The target is an AP2 domain-containing protein from an unclassified Mesorhizobium, possibly just one domain of it: MNVEDLGEPQMTCEMCESAEIRFVHFMENDRYPGTLSCGAICAGHMESDLAQAEARDKKMRSNASRRKRFPDRAGWKVNQKGNHVLKANGYRITVFKKGILWAAVVSRPPVATPYFTREKFPTLEAAKMAAFDTMSFMEENVPKPAPYHLIW

The starting design is an 85-residue helical minibinder: GIREIFQALLGDYRTISLANMAHPNVSQEIREDVDDLIDDIFSNMYDARDGLRNGEDRRRIYRDLLRGYREIARTFRRVLRRILA

The predicted pose of the binder on its target:
Amino acid sequence: MNVEDLGEPQMTCEMCESAEIRFVHFMENDRYPGTLSCGAICAGHMESDLAQAEARDKKMRSNASRRKRFPDRAGWKVNQKGNHVLKANGYRITVFKKGILWAAVVSRPPVATPYFTREKFPTLEAAKMAAFDTMSFMEENVPKPAPYHLIW
Amino acid sequence: GIREIFQALLGDYRTISLANMAHPNVSQEIREDVDDLIDDIFSNMYDARDGLRNGEDRRRIYRDLLRGYREIARTFRRVLRRILA
């Protein structure tokens, strides 16, 4: 990356098309033919934003893939009552049949509040996917319990 | 009331979960009993919540919830003793 000092803002950043720039960064990127001119702030944002966007997109695709495969994930057990139970990453998920429909609860022991699926679902697979969504919500919105030795 | 039974059920859930975590060497049979108890607690709470949400008769919801809790409380005491033995 080459940098030139223009002395004062003289050109618009080709990447963001809105910033006026003084210190021009001549960038090369496999996605764009040739060299792009960018200011230091925009160049930093583009490199950081691109990496963050790529990481975010990879996380979203990974989450969608994990959600789709979640009903068939290794570790599901069926207990004597016909409930499907998964314990993973500190979460406990139980999927139980309610008439012809399925419901789920997700808990994070020893946190006192379990989270029930709001709806009932026509298939076991749908209930397991709803449990995945509930667990994902809890991961982002419910504080992790203190380590066990700090509780006692 | 219904709220008091919910609090009792959540208390039993928390207590059995903490006891189970504090005794990692209990038999697999005892761990399965803990899992079954937690499932029963949550199933009982789910049924009551579902009935309340659907506008079902509160007296019937209370009677069913209380009957389930009495069974759960007996199981809770038995399983807790086995953990602590």
């Amino acid at each position: 990356m080459n940098v030139e000092d223009l002395g004062e803002p003289q050109m618009t950043c080709e990447m963001c098309e809105s910033a006026e720039i003084r210190f021009v960064h001549f960038m090369e990127n496999d996605r764009y033919p040739g060299t792009l001119s960018c200011g230091a702030i925009c160049a930093g944002h583009m490199e950081s934003d691109l990496a963050q966007a790529e990481a975010r997109d990879k996380k979203m695709r990974s989450n969608a893939s994990r959600r789709k495969r979640f009903p068939d994930r290794a570790g599901w057990k069926v207990n004597q009552k016909g409930n499907h139970v998964l314990k993973a990453n500190g979460y406990r998920i139980t999927v139980f049949k309610k008439g012809i429909l399925w419901a789920a609860v997700v808990s994070r022991p020893p946190v006192a509040t379990p989270y029930f699926t709001r709806e009932k679902f026509p298939t076991l697979e749908a209930a397991k996917m709803a449990a995945f969504d509930t667990m994902s919500f809890m991961e982002e919105n419910v504080p992790k319990p203190a380590p066990y030795h700090l509780i006692w | 009331g219904i709220r008091e039974i919910f609090q009792a059920l959540l208390g039993d859930y928390r207590t059995i979960s903490l006891a189970n975590m504090a005794h990692p060497n209990v038999s697999q049979e005892i761990r399965e009993d803990v899992d079954d108890l937690i499932d029963d607690i949550f199933s009982n709470m789910y049924d009551a919540r579902d009935g309340l949400r659907n506008g079902e008769d509160r007296r019937r919801i209370y009677r069913d919830l209380l009957r389930g809790y009495r069974e759960i409380a007996r199981t809770f005491r038995r399983v807790l003793r086995r953990i602590l033995a």

The site centres on target strands bearing Arg92, Thr94, Phe96, Lys98 and Val105, flanked by loops that carry Lys81, Pro109, Pro110, Pro114, Phe116 and Lys120. The binder lays its second helix across these strands, while its first helix meets the proline-rich loop. All structures and binding changes here come from computation, with no laboratory measurement behind them. Each variant is built on the incumbent, the best design so far, and is judged against it.

Compare the Asp47Trp variant with the incumbent: which is predicted to bind the target more tightly?

Result: The incumbent. Asp47, on the binder's second helix, forms a salt bridge with the target's Lys98. Tryptophan instead rests against the target's Phe96, Lys98 and Lys120, and the binder's Ser43 loses its hydrogen bond to Lys98. The added packing apparently cannot repay two lost polar links.

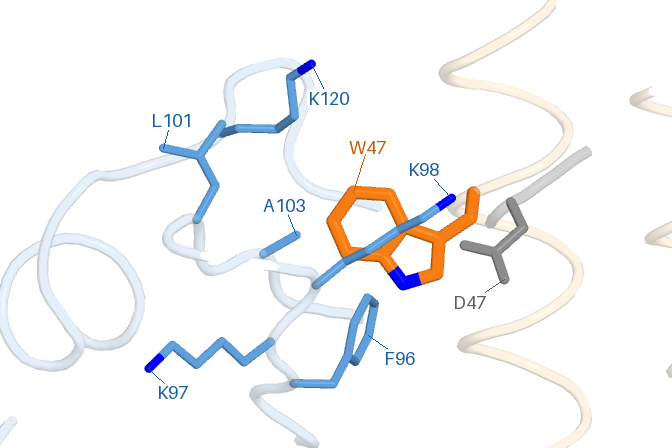
Asp47Trp beside the target's Phe96, Lys98 and Lys120, with the old side chain gray, the new one orange and target residues blue. Each close-up shows one of several predicted models, with close polar atoms joined by dashes; a bond that most other predictions lack is treated as absent in the text.

Does Phe42Val + Met45Ala improve predicted binding?

Result: No, it makes it far worse. In the middle of the second helix, Phe42 spans the target's Val105, Ser107, Pro114 and Phe116, whereas valine reaches only Val105. Ala45 sits against Phe116, which methionine merely grazed. Losing the ring probably leaves a hydrophobic patch underfilled, though the two swaps are not separated.

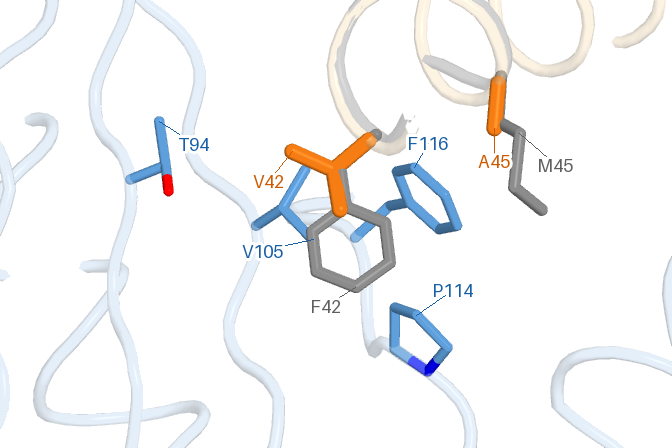
Phe42Val + Met45Ala near the target's Val105, Pro114 and Phe116, with the old binder laid onto the new pose.

Could Tyr13Lys + Asp39Met + Arg53Glu boost predicted affinity?

Result: No, it likely reduces it sharply, and the binder docks differently. On the second helix, Asp39 has hydrogen bonds to the target's Asn79 and Thr94 and a salt bridge to Arg92; methionine offers only packing along the strands. Glu53 loses arginine's hydrogen bond to the backbone of the target's Arg118, and Lys13, on the first helix, loses tyrosine's light touch on the proline-rich loop. Any of these could contribute.

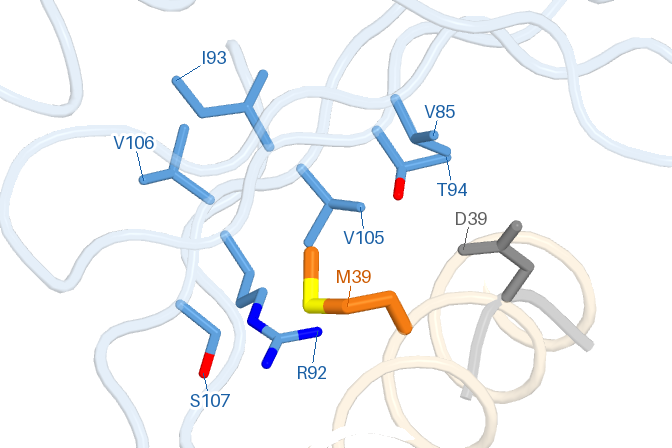
Asp39Met among the target's Arg92, Thr94, Val105 and Ser107.

Rate Leu10Ser + Ala22Val + Ile38Tyr: is it expected to help, hurt or be neutral?

Result: It hurts. On the first helix, small, polar Ser10 gives up leucine's contact with the target's Pro114, and Val22 only skims Tyr148, where alanine sat snugly. On the second, Tyr38 leans on the target's Arg92 as isoleucine did. Looser packing by the first helix is a plausible cause.

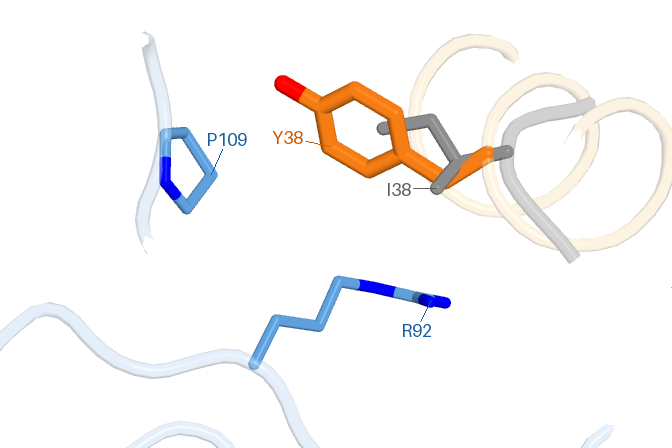
Ile38Tyr near the target's Arg92 and Pro109.

Is Leu10Val + Asp35Glu + Arg53Leu likely to strengthen binding?

Result: No, it probably weakens it. The shorter Val10 meets the target's Ala112 instead of Pro114. Glu35, on the second helix, keeps the salt bridges to the target's Lys87 and Arg92 but drops a backbone hydrogen bond with Arg92, and Leu53 leaves Arg118. These losses may add up, even with the acidic charge preserved.

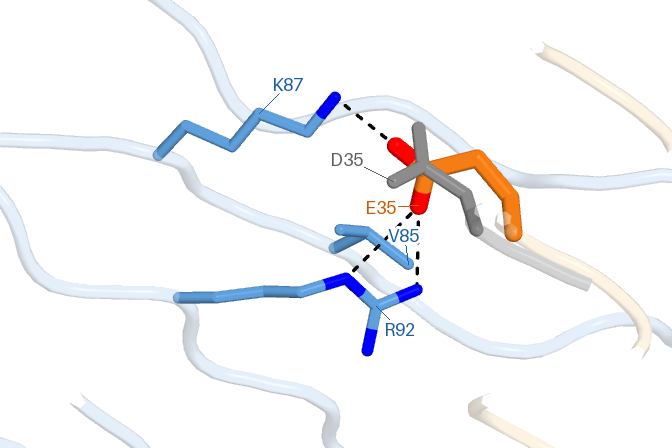
Asp35Glu beside the target's Lys87 and Arg92.

Does the Asp39His + Arg53Gln variant lose predicted affinity?

Result: Yes, a great deal. His39 hydrogen-bonds to the target's Asn83 but abandons Asn79, Thr94 and Arg92, while Gln53 only brushes Arg118. A mostly uncharged ring seems a poor substitute for a carboxylate here, although position 53 again changes alongside it.

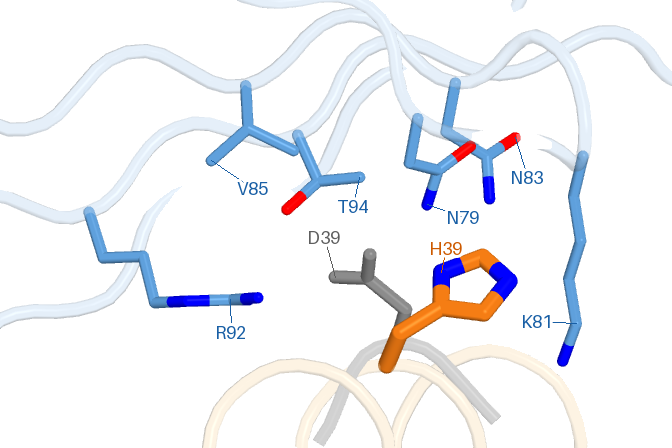
Asp39His among the target's Asn79, Asn83, Arg92 and Thr94.

Which is expected to bind more tightly, the Arg14Ser + Arg49Leu + Glu71Arg variant or the incumbent?

Result: Neither; they look equivalent, so the incumbent stays. The pose shifts, but Leu49 on the second helix lies against the target's Phe116 as arginine did, suggesting that this contact needs carbon more than charge. Position 14 on the first helix only grazes the target either way, and position 71 on the third makes no lasting contact.

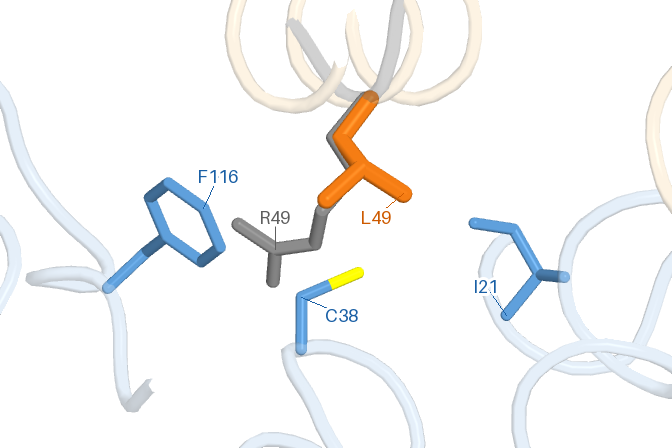
Arg49Leu near the target's Phe116, with the old binder laid onto the new pose.

Does Asp39Asn + Asp40Leu make this a better binder in the prediction?

Result: No, a worse one. Asn39 still hydrogen-bonds to the target's Arg92 and Thr94, but loses the salt bridge and the link to Asn79. Next door, Leu40 gives up the salt bridge to the target's Lys81. Removing two negative charges opposite a basic surface is the likely cost.

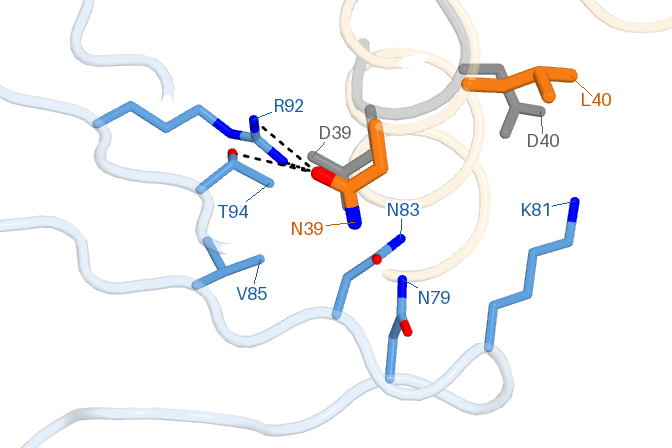
Asp39Asn + Asp40Leu facing the target's Asn79, Lys81, Arg92 and Thr94.

Could Asn20Tyr + Tyr46Ile + Arg49Met raise predicted affinity?

Result: Yes, it likely does, and this variant becomes the incumbent. On the second helix, Ile46 keeps tyrosine's contacts with the target's Phe96, Lys98, Ala103 and Phe116, trading Lys120 for Val105. Met49 stays on Phe116, and Tyr20 on the first helix has no stable partner. The binder's Asp39 and Phe42 now reach Phe96 too. A compact side chain at 46 may let the helix settle better, but no swap is tested alone.

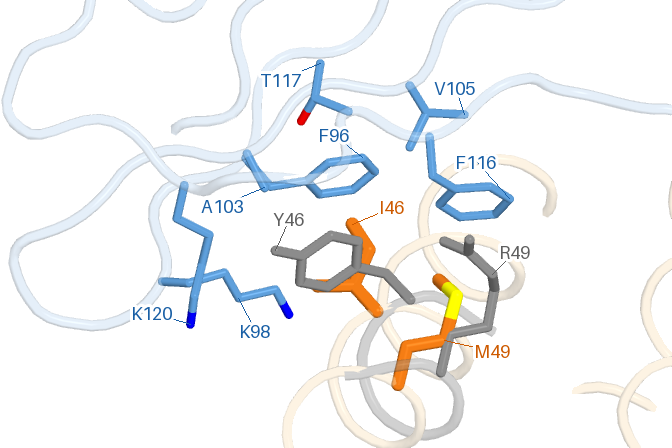
Tyr46Ile + Arg49Met against the target's Phe96, Ala103, Val105 and Phe116.

Rate Asp50Lys: is its predicted effect helpful, harmful or neutral?

Result: Very harmful. Asp50, late in the second helix, forms a salt bridge with the target's Lys120. With lysine there, no reliable bound arrangement emerges, so new contacts cannot be read. Turning an attraction into a repulsion is the natural explanation.

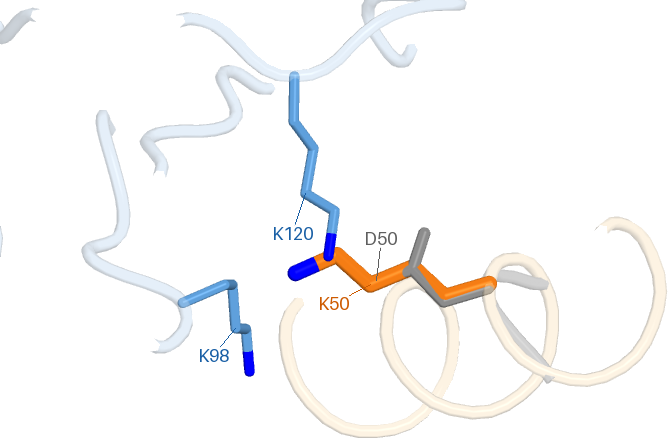
Asp50Lys near the target's Lys98 and Lys120, with the variant laid onto the earlier design's pose.

Is Gln7Arg likely to tighten binding?

Result: Yes, likely, and the swap is carried forward. The pose shifts, yet neither glutamine nor arginine at this early position on the first helix holds a consistent target contact. The contacts do not explain the gain.

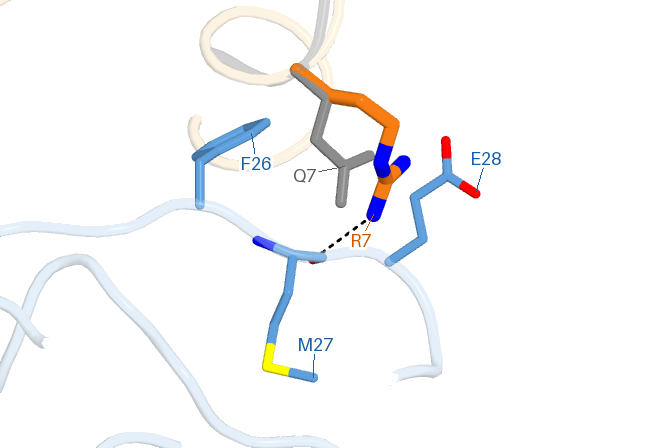
Gln7Arg near the target's Phe26, Met27 and Glu28, with the old binder laid onto the new pose.

Does the Ile38Arg variant give up predicted affinity?

Result: Yes, the loss is large. The binder's Ile38 rests against the target's Arg92, and the variant finds no dependable pose. A second arginine would probably repel Arg92 and could disturb its salt bridges with the binder's Asp35 and Asp39.

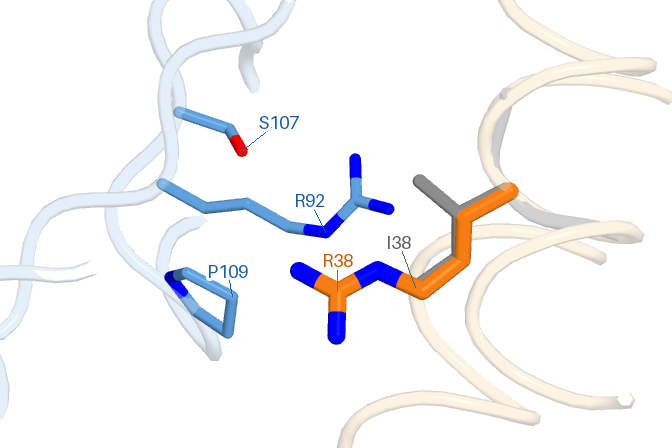
Ile38Arg near the target's Arg92, Ser107 and Pro109, with the variant laid onto the earlier design's pose.

Set the Met21Leu variant against the incumbent: which is modelled as the tighter binder?

Result: Neither, and methionine stays. On the first helix, Met21 touches the target's Pro109, Pro110 and Tyr148. Leucine keeps both prolines in a shifted pose but lets go of Tyr148, suggesting that either hydrophobic side chain serves.

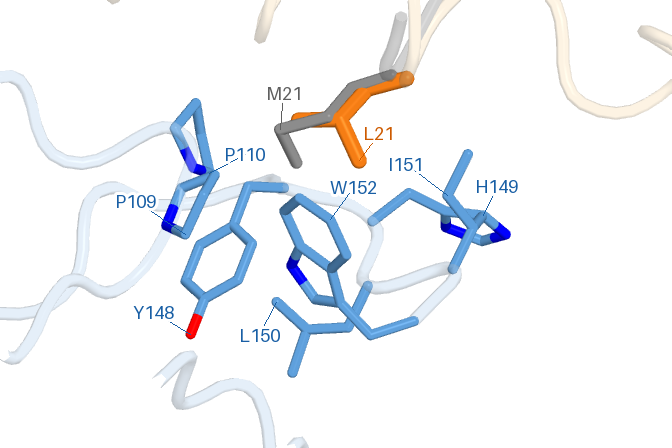
Met21Leu beside the target's Pro109, Pro110 and Tyr148.

Does Ala8Gly + Ser17Thr improve the computed binding?

Result: No, it is about the same, and the pair is set aside. Both sit on the first helix, where position 8 has no regular target partner. Thr17, with its extra methyl group, packs against the target's Pro109, which serine only skimmed. However, the pose shifts and the binder's Leu18 leaves Pro110, perhaps cancelling any benefit.

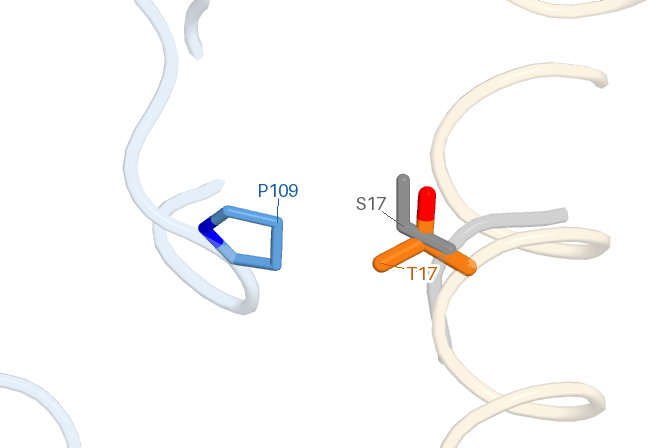
Ser17Thr beside the target's Pro109.

Could Ser43Trp boost binding in the model?

Result: No, it likely reduces it greatly. Ser43, on the second helix, sits against the target's Phe96 and hydrogen-bonds to Lys98. Tryptophan touches both but loses that bond. The pose shifts, and the binder's Asp39 loses packing on Thr94 and Phe96, as does Asp50 on Lys120. The bulky ring seems to pry the helix from its seat.

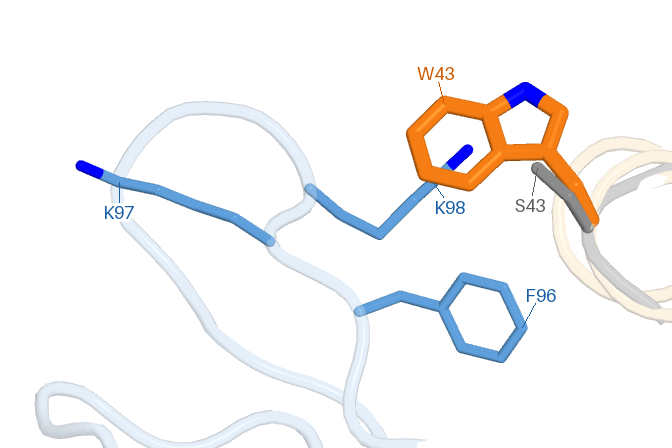
Ser43Trp against the target's Phe96 and Lys98.

How does Arg3Met rate in the prediction: helpful, harmful or neutral?

Result: Neutral, so it is not kept. Near the start of the first helix, Arg3 just brushes the target's Met27, and methionine has no lasting contact in the shifted pose. There appears to be little to lose here.

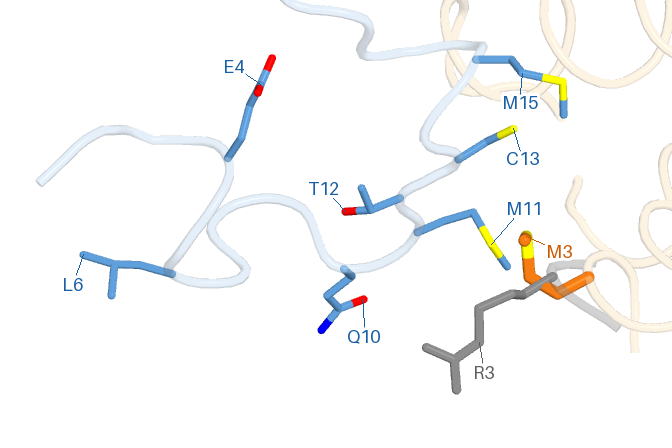
Arg3Met near the target's Glu4, Leu6 and Met11.

Is Ser17Thr + Ile38Leu expected to strengthen binding?

Result: Yes, and this variant becomes the incumbent. Thr17 again meets the target's Pro109, while Leu38 keeps Arg92 and adds Trp152. As the pose shifts, the binder's Phe6 gains the target's Phe23, and its Tyr13 gains Ser107 and Thr113, though Leu18 and Asp39 lose some packing. Ser17Thr brought no gain alongside Ala8Gly, which hints that leucine matters, alone or together with threonine.

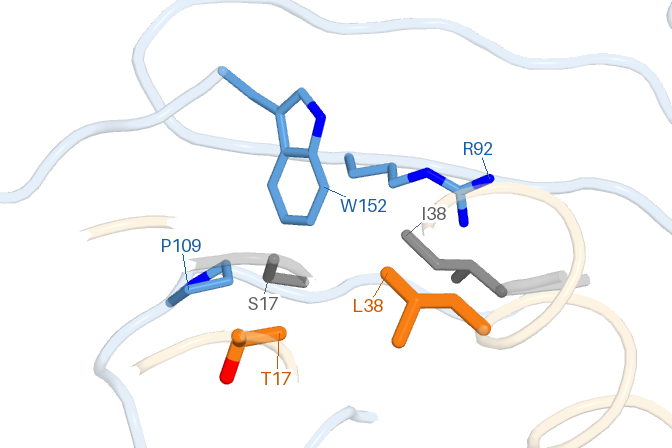
Ser17Thr + Ile38Leu with the target's Arg92, Pro109 and Trp152.

Does the Asp40Glu + Phe42Leu variant lose affinity in the model?

Result: Yes, heavily. Glu40 preserves the salt bridge to the target's Lys81, but Leu42 retains only Pro114, losing Phe96, Val105 and Phe116. The pose shifts, and the binder's Phe6 and Arg7 part from the target's Phe23 and Glu20. The missing ring is the likelier cause.

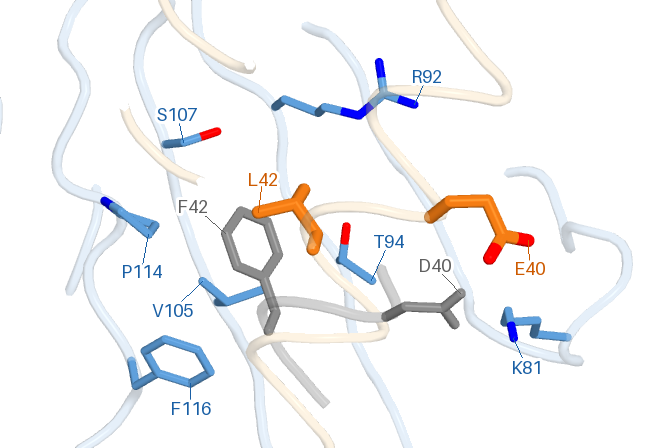
Asp40Glu + Phe42Leu near the target's Lys81, Val105, Pro114 and Phe116.

Between the Asp36Ser + Phe42Trp variant and the incumbent, which is predicted to hold the target more tightly?

Result: The incumbent, by a wide margin. Ser36, on the second helix, loses aspartate's backbone hydrogen bond with the target's Lys81. Trp42 keeps Val105 and Pro114 but misses Phe96 and Phe116, and the shifted binder again loses its contacts with the target's Phe23 and Glu20. The larger ring seems to fit poorly, though Ser36 may share the blame.

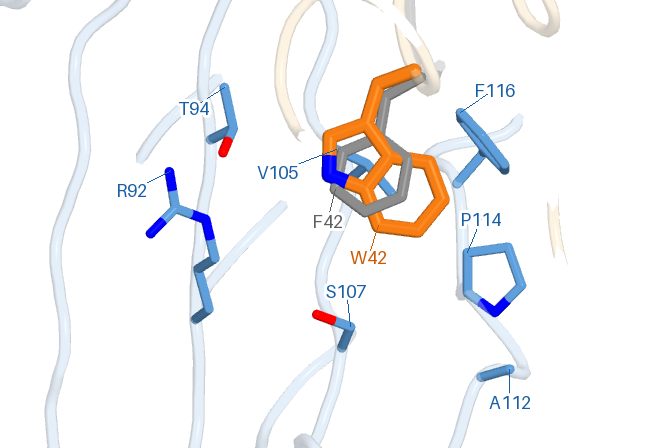
Phe42Trp near the target's Val105, Pro114 and Phe116.

The best design overall carries Gln7Arg + Ser17Thr + Asn20Tyr + Ile38Leu + Tyr46Ile + Arg49Met and is predicted to bind far better than the start, with a confidently modelled interface: GIREIFRALLGDYRTITLAYMAHPNVSQEIREDVDDLLDDIFSNMIDAMDGLRNGEDRRRIYRDLLRGYREIARTFRRVLRRILA

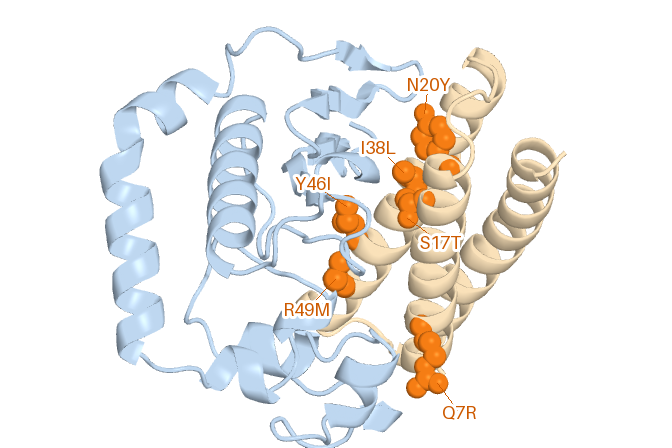
The final complex, with the target pale blue, the binder pale orange and side chains that differ from the start as orange spheres.

The predictions favor a binder whose second helix covers the target's Phe96, Val105, Pro114 and Phe116 with well-fitted hydrophobic side chains. Phenylalanine suits binder position 42, where every variant with valine, leucine or tryptophan fares far worse, although each carries another swap. Isoleucine at 46, methionine at 49 and leucine at 38 extend this surface.

Around that core, the models favor acids opposite the target's basic residues: Asp35 for Lys87 and Arg92, Asp39 for Arg92 and nearby hydrogen bonds, Asp40 for Lys81, Asp47 for Lys98 and Asp50 for Lys120. Position 43 appears to need something small and polar, such as serine.

The first helix seems more forgiving. In the final model it supplies Leu10, Tyr13, Thr17 and Met21 to the target's proline-rich loop, Tyr20 to Ile151 and Trp152, and Arg7 for a salt bridge with Glu20. The swaps the predictions most clearly warn against are positive charge at 38 or 50 and tryptophan at 43 or 47, and every variant that gives up Asp39 also falls behind.